# Mutating an antibody Fv against a bacterial Roadblock/LC7 domain protein

Target, a bacterial Roadblock/LC7 domain protein: MPQPNIGYIRNILNQMAASNPDILGCALVSEDGLPIFSVIPGEIEEDSMSAMSATLYALGERVISDLTSGNLEQVYVKGDQGYVVISSVGQIGTLAVIAKPTAKLGYVLMVLRQVISDLTSSH

Starting Fv, numbered sequentially along each chain: VH: QVQLQQPGAELVKPGASVKLSCKASGYNIKYFAMNWVKQRPGQGLEWIGNIILLFNIINYNERFKSKATLTVDTSSSTAYMQLSSLTSDDSAVYYCARLDLSKEYFDYWGQGTLVTVSA VL: EIVMTQAAPSVPVTPGESVSISCRSSKSLLDSNGYTYLYWFLQRPGQSPQLLIYRASNRYSGVPDRFSGSGSGTAFTLRISRVEAEDVGVYYCLQNLEDPYTFGAGTKLELK

Predicted starting complex, target first:
């Protein structure tokens, strides 16, 4: 079993995008909004994507806490040309996924859950 | 201001161990990889290994796996490298260097600690 | 392990001239994400290394535009136009596509 390293983490995200044509990109972001890794379309600025993802997640946390007294599980932002799902990756940060408008949310969530599991696995 | 502080020199005897420190300031060490690099006098650079707190990952160059042990004390923001069973081949400057995870570049280096192994 | 080769151990230069420093890797440094994991550092006498170029061709913040990187795959070049006295030192290429990270042996830039 290979020793996990930066290349192993990078490959998990590379494979997420490469293996799932409905997924247009993804970004792993620290709790402070710092970019960690990303596979995003070239016209999207990585720092901007990371900051937007962190802001959305933080706002979602406040909304859910204030309105339901619960804990945020996911942020889902749907537009007519695609959608974004943002989920927590334990203590690492958050993972944002950009999907085609026709992508089935259930499938995207399944992929996201598998990647989060791979990122947080013991070695 | 990002800074990596290392002591200037260590004089040690063959067969002993030494623990080198690298105090990080001006950033959160959790979100960056701390790397260690060896440079023998007048020679090139060898990567020893790194520690990445965010992913709980420690990696060693195979050549240094039985020589070096990497740790971090998060409460003091200080990375450590212990070198064991010292020989004259271990006499070198040892740098710590921060690697940004997003750009994967070494953007900040310590000043280096000169380790001299002498009888 | 990826071997990094800098064939020239030293390069003499007259101030104001342009120079090129070459680096070759034993394996392509291009990742499937489109990035090439090749970096250039300068180590001035008595100093720690400092980053010049990342991902083959991008200047690090604060690096003068007389430094440029080029190349892809396995062959890479650092160009220094209008060399200045402060550019004296040893230039290293580095790959971190794979563990272990490996440096070239260095190319010393010397003033004539």
């Amino acid at each position: 079993m290979p020793q996990p390293n930066i290349g192993y983490i990078r490959n998990i995200l590379n494979q997420m995008a490469a293996s799932n044509p409905d997924i247009l990109g993804c970004a792993l972001v620290s709790e402070d909004g710092l970019p960690i890794f990303s596979v995003i379309p070239g016209e999207i600025e990585e720092d901007s994507m990371s900051a937007m993802s962190a802001t959305l997640y933080a706002l979602g946390e406040r909304v859910i806490s204030d309105l339901t007294s619960g804990n945020l599980e996911q942020v889902y932002v749907k537009g007519d040309q695609g959608y974004v799902v943002i989920s927590s990756v334990g203590q690492i940060g958050t993972l944002a996924v950009i999907a085609k408008p026709t992508a089935k949310l259930g499938y995207v969530l399944m992929v996201l859950r598998q990647v989060i599991s791979d990122l947080t696995s013991s070695h | 201001q990002v800074q990596l502080q290392q002591p200037g020199a260590e004089l040690v005897k063959p067969g002993a161990s030494v623990k080198l420190s690298c105090k990080a300031s001006g950033y959160n060490i959790k979100y960056f990889a701390m790397n260690w690099v060896k440079q023998r006098p007048g020679q090139g650079l060898e990567w020893i290994g790194n520690i990445i707190l965010l992913f709980n990952i420690i990696n060693y160059n195979e050549r240094f796996k039985s020589k070096a042990t990497l740790t971090v004390d998060t409460s003091s923001s200080t990375a450590y490298m212990q070198l064991s069973s010292l020989t004259s081949d271990d006499s070198a400057v040892y740098y710590c260097a921060r690697l940004d995870l997003s750009k994967e570049y070494f953007d900040y280096w310590g000043q280096g600690t000169l380790v001299t192994v002498s009888a | 392990e990826i071997v990094m080769t800098q064939a020239a151990p030293s390069v003499p230069v007259t101030p104001g001239e342009s120079v090129s420093i070459s680096c070759r890797s034993s394996k392509s440094l291009l990742d499937s994400n489109g990035y090439t994991y090749l970096y250039w550092f300068l180590q001035r006498p008595g100093q720690s290394p400092q980053l010049l170029i990342y991902r083959a061709s991008n200047r690090y913040s604060g690096v003068p535009d007389r430094f440029s990187g080029s190349g892809s795959g396995t062959a890479f070049t650092l160009r220094i136009s209008r060399v200045e006295a402060e550019d004296v030192g040893v230039y290293y290429c580095l790959q971190n596509l794979e563990d272990p990270y490996t440096f070239g042996a260095g190319t010393k830039l010397e003033l004539k």

All structures and changes in binding described here were predicted by computation, and none was checked by experiment.

## Heavy-chain Y31F and L101R

In the starting Fv, the first baseline, heavy-chain Tyr31 in CDR-H1 lay against target Ser30 and Leu34, and Leu101 in CDR-H3 against target Ile6 and Ile36. They became phenylalanine and arginine.

Computed binding went down sharply, and the baseline was kept. No reliable binding geometry emerged, so new contacts could not be assigned. A charged arginine between two isoleucines was a plausible cause, although the two mutations were not separated.

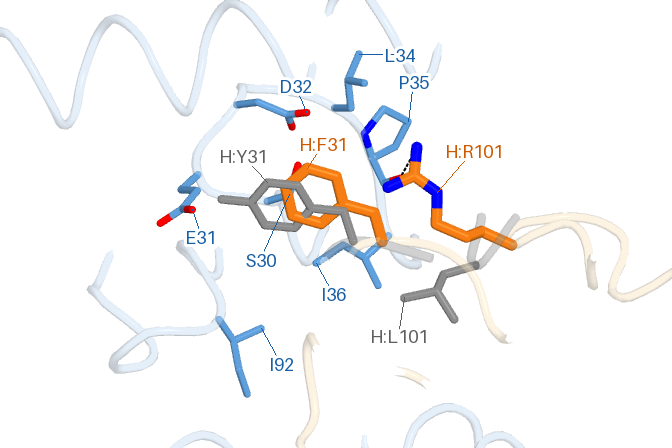
Heavy-chain L101R and Y31F near target Ser30, Leu34 and Ile36, with old side chains in gray, new ones in orange and target residues in blue. Each close-up shows one of several predicted models, with close polar atoms joined by dashes; the description keeps to bonds found in a majority of the models.

## Heavy-chain I52T and light-chain D31L

Heavy-chain Ile52 in CDR-H2 touched target Ile6. Light-chain Asp31 in CDR-L1 formed a salt bridge with target Arg10 and a hydrogen bond with Asn14.

With threonine and leucine in their places, the design scored level with the baseline and was not adopted. Thr52 had no consistent contact, and Leu31 only grazed target Arg10, Asn11 and Asn14. The lost interactions may have been worth little, as is common for solvent-exposed salt bridges.

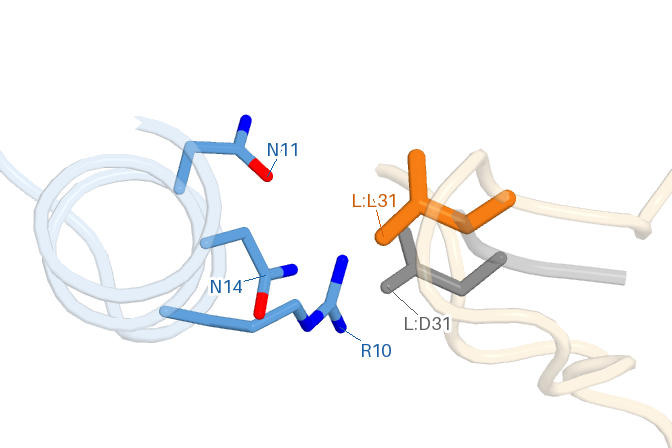
Light-chain D31L beside target Arg10, Asn11 and Asn14.

## Heavy-chain I52F and L101F

Two aliphatic heavy-chain residues became phenylalanine: Ile52, which contacted target Ile6, and Leu101, which contacted target Ile6 and Ile36.

The pair was predicted to improve binding and became the baseline. Phe52 stayed on Ile6, while Phe101 reached target Ile6, Ile9, Arg10 and Leu13 on the helical side and Ile36 and Phe37 on a strand. Heavy-chain Ile57 and Leu99 also gained contact with Ile6, though heavy-chain Phe55 lost target Phe37 and other packing shifted. The ring at 101 probably filled this largely hydrophobic patch better than leucine, but neither mutation was tested alone.

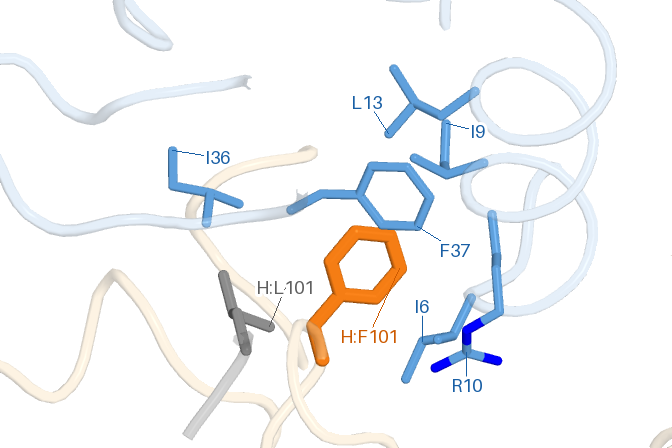
Heavy-chain L101F among target Ile6, Ile9, Arg10, Leu13, Ile36 and Phe37.

## Heavy-chain I57L and F101Y

Heavy-chain Ile57 in CDR-H2 rested on target Asn5 and Ile6, and Phe101 occupied the patch between helix and strand. This design replaced them with leucine and tyrosine.

It came out behind in the prediction, leaving the baseline unchanged. Leu57 added target Pro4, but Tyr101 no longer packed against Arg10 or Leu13, and heavy-chain Lys103 lost a salt bridge to target Glu46. The tyrosine hydroxyl may have been difficult to accommodate among nonpolar side chains.

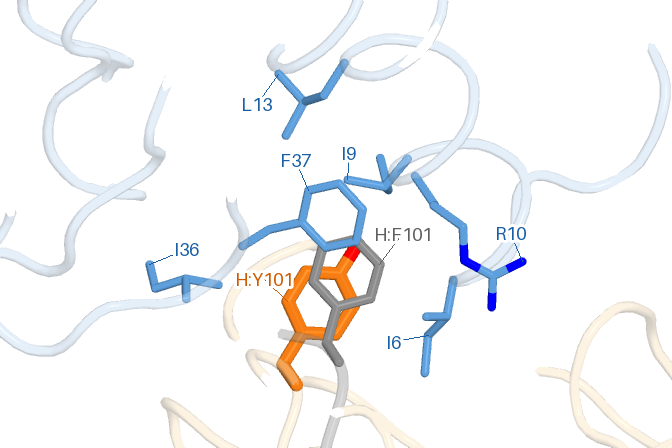
Heavy-chain F101Y with target Ile6, Ile9, Arg10, Leu13, Ile36 and Phe37.

## Heavy-chain N50L and L99I

Both positions bordered target Ile6: heavy-chain Asn50 in CDR-H2 just brushed it, and Leu99 in CDR-H3 packed against it. They were changed to leucine and isoleucine, respectively.

The modelled interface deteriorated, and both mutations were dropped. Leu50 reached Ile6, but Ile99 made no stable contact. Heavy-chain Ser102 and Lys103 lost their interactions with target Glu46, and heavy-chain Ile57 lost target Asn5. Extra bulk at 50 or branching near the backbone at 99 could have disturbed the neighboring loops.

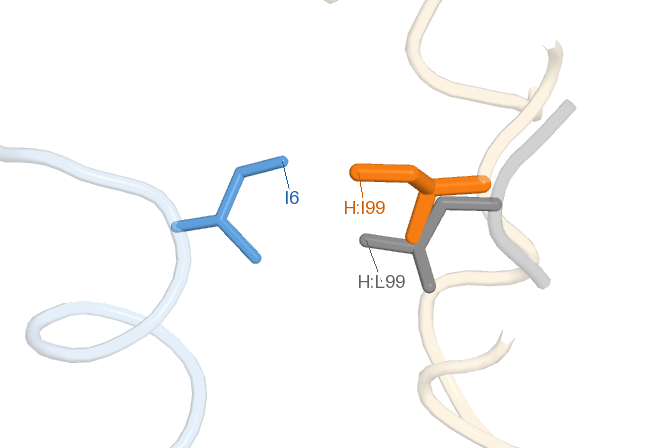
Heavy-chain L99I next to target Ile6.

## Heavy-chain I57L

Heavy-chain Ile57, still in contact with target Asn5 and Ile6, was now changed to leucine by itself.

This design scored above the baseline and replaced it. Leu57 kept both contacts and added target Pro4 and His123. Leucine branches farther from the backbone than isoleucine, which probably let it reach both ends of the target chain. The result also pointed to F101Y as the liability in the earlier pairing.

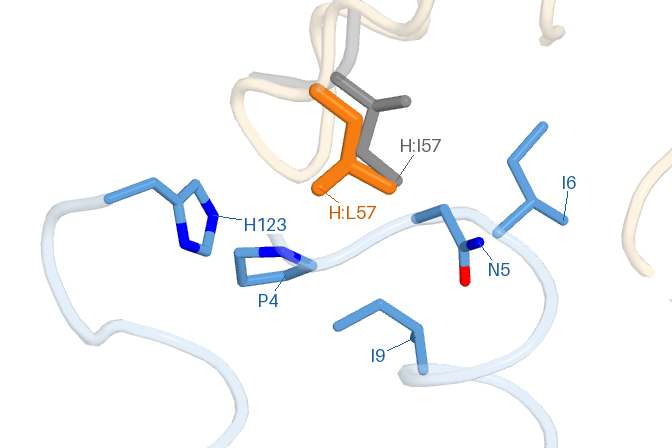
Heavy-chain I57L with target Pro4, Asn5, Ile6, Ile9 and His123.

## Heavy-chain Y31A and E104D

In this baseline, heavy-chain Tyr31 covered target Ser30, Asp32 and Leu34 and hydrogen-bonded to Asp32. Heavy-chain Glu104 in CDR-H3 formed a salt bridge with target Arg10. Both were shortened, to alanine and aspartate.

The changes were predicted to impair binding and were not kept. Asp104 preserved the salt bridge and packed against Arg10, whereas Ala31 had no persistent contact, and heavy-chain Leu57 lost target His123. Leaving the target loop around Leu34 less covered was one possible cost, though the aspartate could also have contributed.

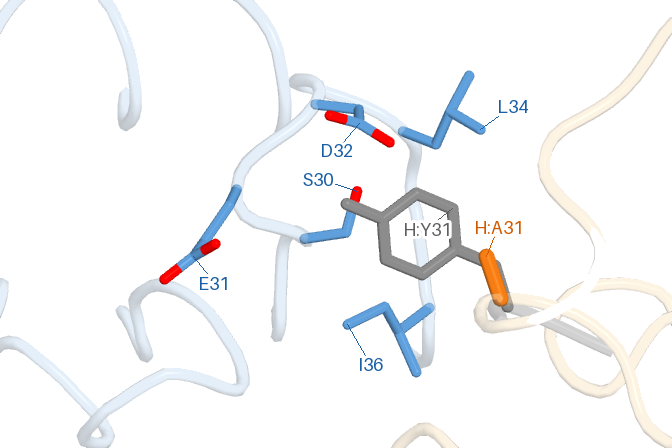
Heavy-chain Y31A facing target Ser30, Asp32 and Leu34.

## Light-chain D99T

Light-chain Asp99 in CDR-L3, which packed against target Asn5 and hydrogen-bonded to it, became threonine.

Computed binding went down, so the aspartate stayed. Thr99 made only marginal contact with Asn5, and light-chain Asn33 lost its packing on target Asn14. The carboxylate was probably better placed than the shorter hydroxyl to accept a hydrogen bond from Asn5.

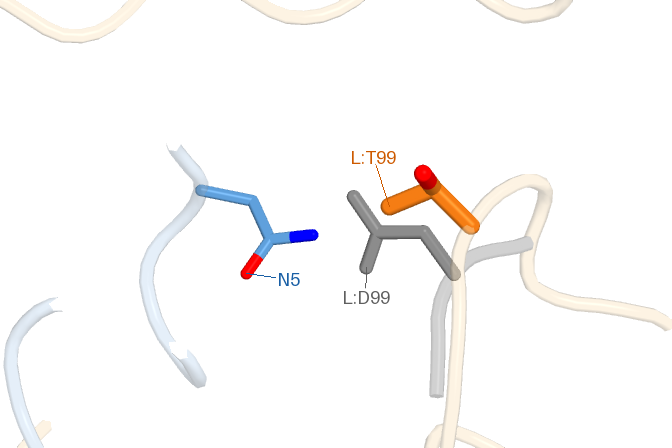
Light-chain D99T beside target Asn5.

## Heavy-chain Y31W and N50Y

Larger aromatics replaced heavy-chain Tyr31, which lay on target Ser30, Asp32 and Leu34, and heavy-chain Asn50, which skimmed target Ile6.

The design scored far below the baseline and was discarded. Trp31 retained the packing but not the hydrogen bond to Asp32. Tyr50 packed on Ile6 and hydrogen-bonded to its backbone, while heavy-chain Phe55 lost target Ile36 and heavy-chain Asn59 lost its packing on target Asn5. As with N50L, a new contact at 50 came with losses nearby, suggesting crowding, although the contacts did not fully explain so large a drop.

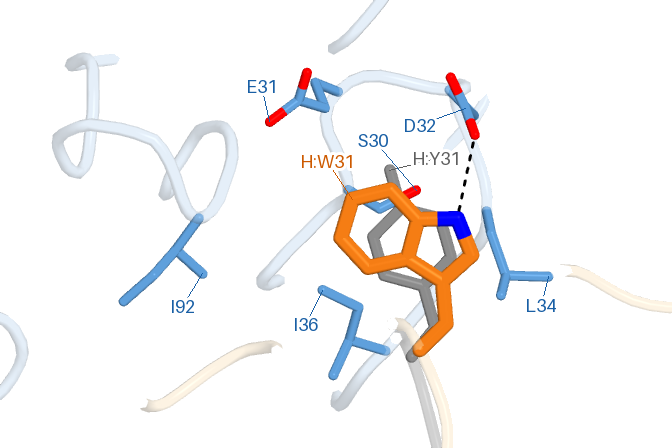
Heavy-chain Y31W near target Ser30, Asp32 and Leu34.

## Heavy-chain I58Q

Heavy-chain Ile58 in CDR-H2, whose backbone hydrogen-bonded to target Gln3, was mutated to glutamine.

Predicted binding was essentially unchanged, and the baseline stood. Gln58 made the same bond, as expected for an interaction that did not use the side chain.

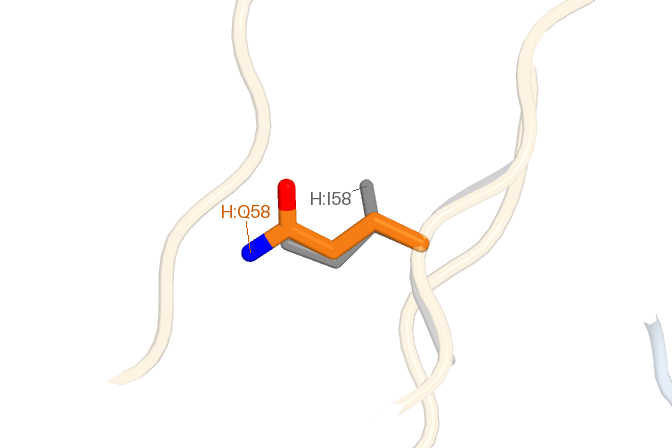
Heavy-chain I58Q, with no target residue near enough to be drawn.

## Light-chain T36A

Light-chain Thr36 in CDR-L1 had no consistent contact with the target and was trimmed to alanine.

The design came out even in the prediction and was not carried forward. Ala36 also stayed clear of the target, which probably explained the indifference. A hydrogen bond appeared between the heavy-chain Phe101 backbone and target Arg10, without evident benefit.

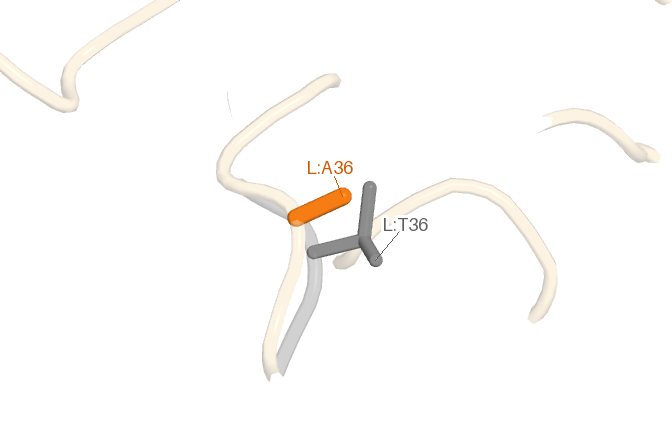
Light-chain T36A, with no target residue within drawing distance.

## Heavy-chain F52P and L54D

In CDR-H2, heavy-chain Phe52 contacted target Ile6, and Leu54 sat against the strand residues Ile36 and Ile92 of the target. They became proline and aspartate.

The modelled interface deteriorated severely, and the baseline was retained. The complex could not be placed with confidence. Proline might have distorted the loop, and aspartate would have brought a charge onto a hydrophobic surface; either could have been responsible.

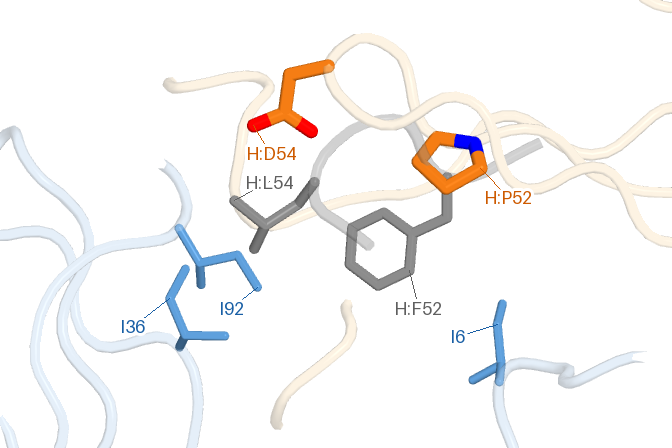
Heavy-chain L54D and F52P laid onto the baseline pose, with target Ile6, Ile36 and Ile92.

## Heavy-chain Y31G and N59K

Heavy-chain Tyr31, on the target's Ser30–Leu34 loop, became glycine. Heavy-chain Asn59 in CDR-H2, which hydrogen-bonded to the backbone of target Pro4 and packed on Asn5, became lysine.

This pair was predicted to impair binding greatly and was set aside. Gly31 scarcely reached target Leu34, and Lys59 only grazed Gln3 and Pro4. Heavy-chain Leu57 lost target Asn5 and His123, and heavy-chain Ser102 lost target Ile36. The design seemed to have loosened its hold on both the target's N-terminus and the Leu34 loop.

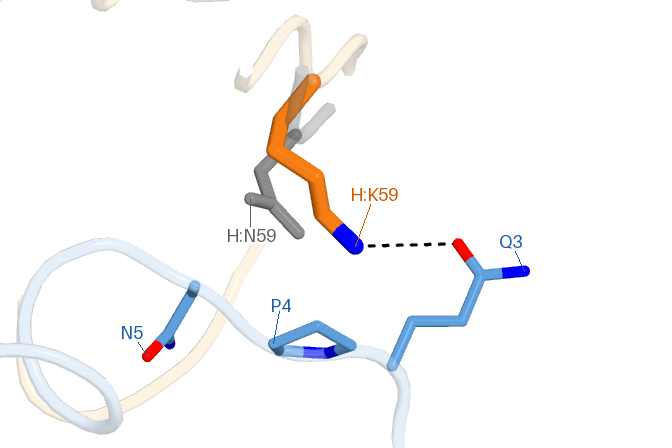
Heavy-chain N59K near target Gln3, Pro4 and Asn5.

## Heavy-chain Y31D and E104P

Aspartate replaced heavy-chain Tyr31, removing the ring that lay on target Ser30, Asp32 and Leu34. Proline replaced heavy-chain Glu104, the salt-bridge partner of target Arg10.

Computed binding went up, and the design became the baseline. Asp31 still packed on Leu34 but sat close to the like-charged target Asp32, which gained a salt bridge to heavy-chain Lys30. Pro104 packed on Arg10, and the heavy-chain Phe101 backbone hydrogen-bonded to it, while heavy-chain Ser102 lost its bond to target Glu46. Lys30 may have offset the repulsion, and proline may have steadied CDR-H3, but the contacts alone did not explain the gain or show which mutation supplied it.

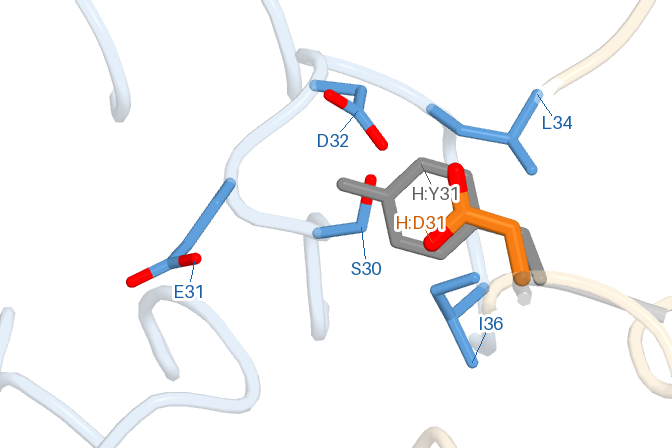
Heavy-chain Y31D with target Ser30, Glu31, Asp32 and Leu34.

## The resulting Fv and what the predictions favored

The best design carried heavy-chain Y31D, I52F, I57L, L101F and E104P, with the light chain unchanged. It scored far above the starting Fv in the prediction, with a confidently modelled interface.

Final sequence: VH: QVQLQQPGAELVKPGASVKLSCKASGYNIKDFAMNWVKQRPGQGLEWIGNIFLLFNLINYNERFKSKATLTVDTSSSTAYMQLSSLTSDDSAVYYCARLDFSKPYFDYWGQGTLVTVSA VL: EIVMTQAAPSVPVTPGESVSISCRSSKSLLDSNGYTYLYWFLQRPGQSPQLLIYRASNRYSGVPDRFSGSGSGTAFTLRISRVEAEDVGVYYCLQNLEDPYTFGAGTKLELK

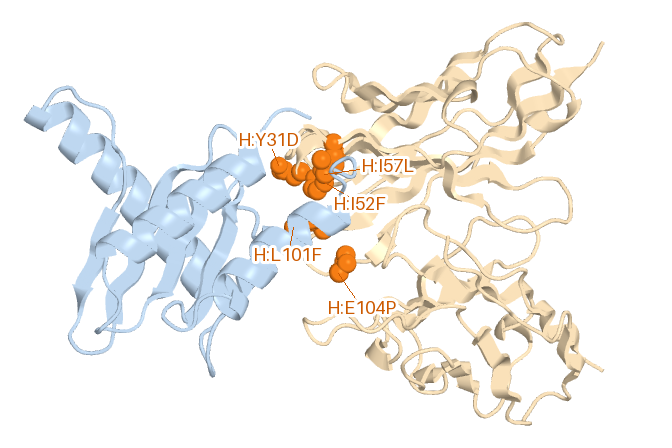
The whole final complex, with the target in pale blue, the Fv in pale orange and side chains that differ from the start as orange spheres.

The predictions favored nonpolar coverage of the surface formed by target Ile6, Ile9, Leu13, Leu28, Ile36, Phe37 and Ile92. Heavy-chain Phe101 spanned much of it, supported by Phe52, Leu54, Phe55 and Leu99. Designs with arginine or tyrosine at heavy-chain 101, or with Pro52 and Asp54 together, fell behind, as did both that enlarged Asn50.

At the target's N-terminus, the predictions favored leucine at heavy-chain 57 and aspartate at light-chain 99, the two preferences isolated by single mutations. Heavy-chain Asn59 also appeared worth keeping for its hydrogen bond to the target backbone.

The edges were more flexible. Target Arg10 did not appear to need a salt bridge from heavy-chain 104, and heavy-chain Gln58 and light-chain Ala36 were tolerated. Heavy-chain 31 did not need a ring, though designs with alanine or glycine there, which gave up packing on target Leu34, scored lower. Overall, the models favored close hydrophobic packing at the center, well-placed polar groups around it, and no added charge on the nonpolar patch.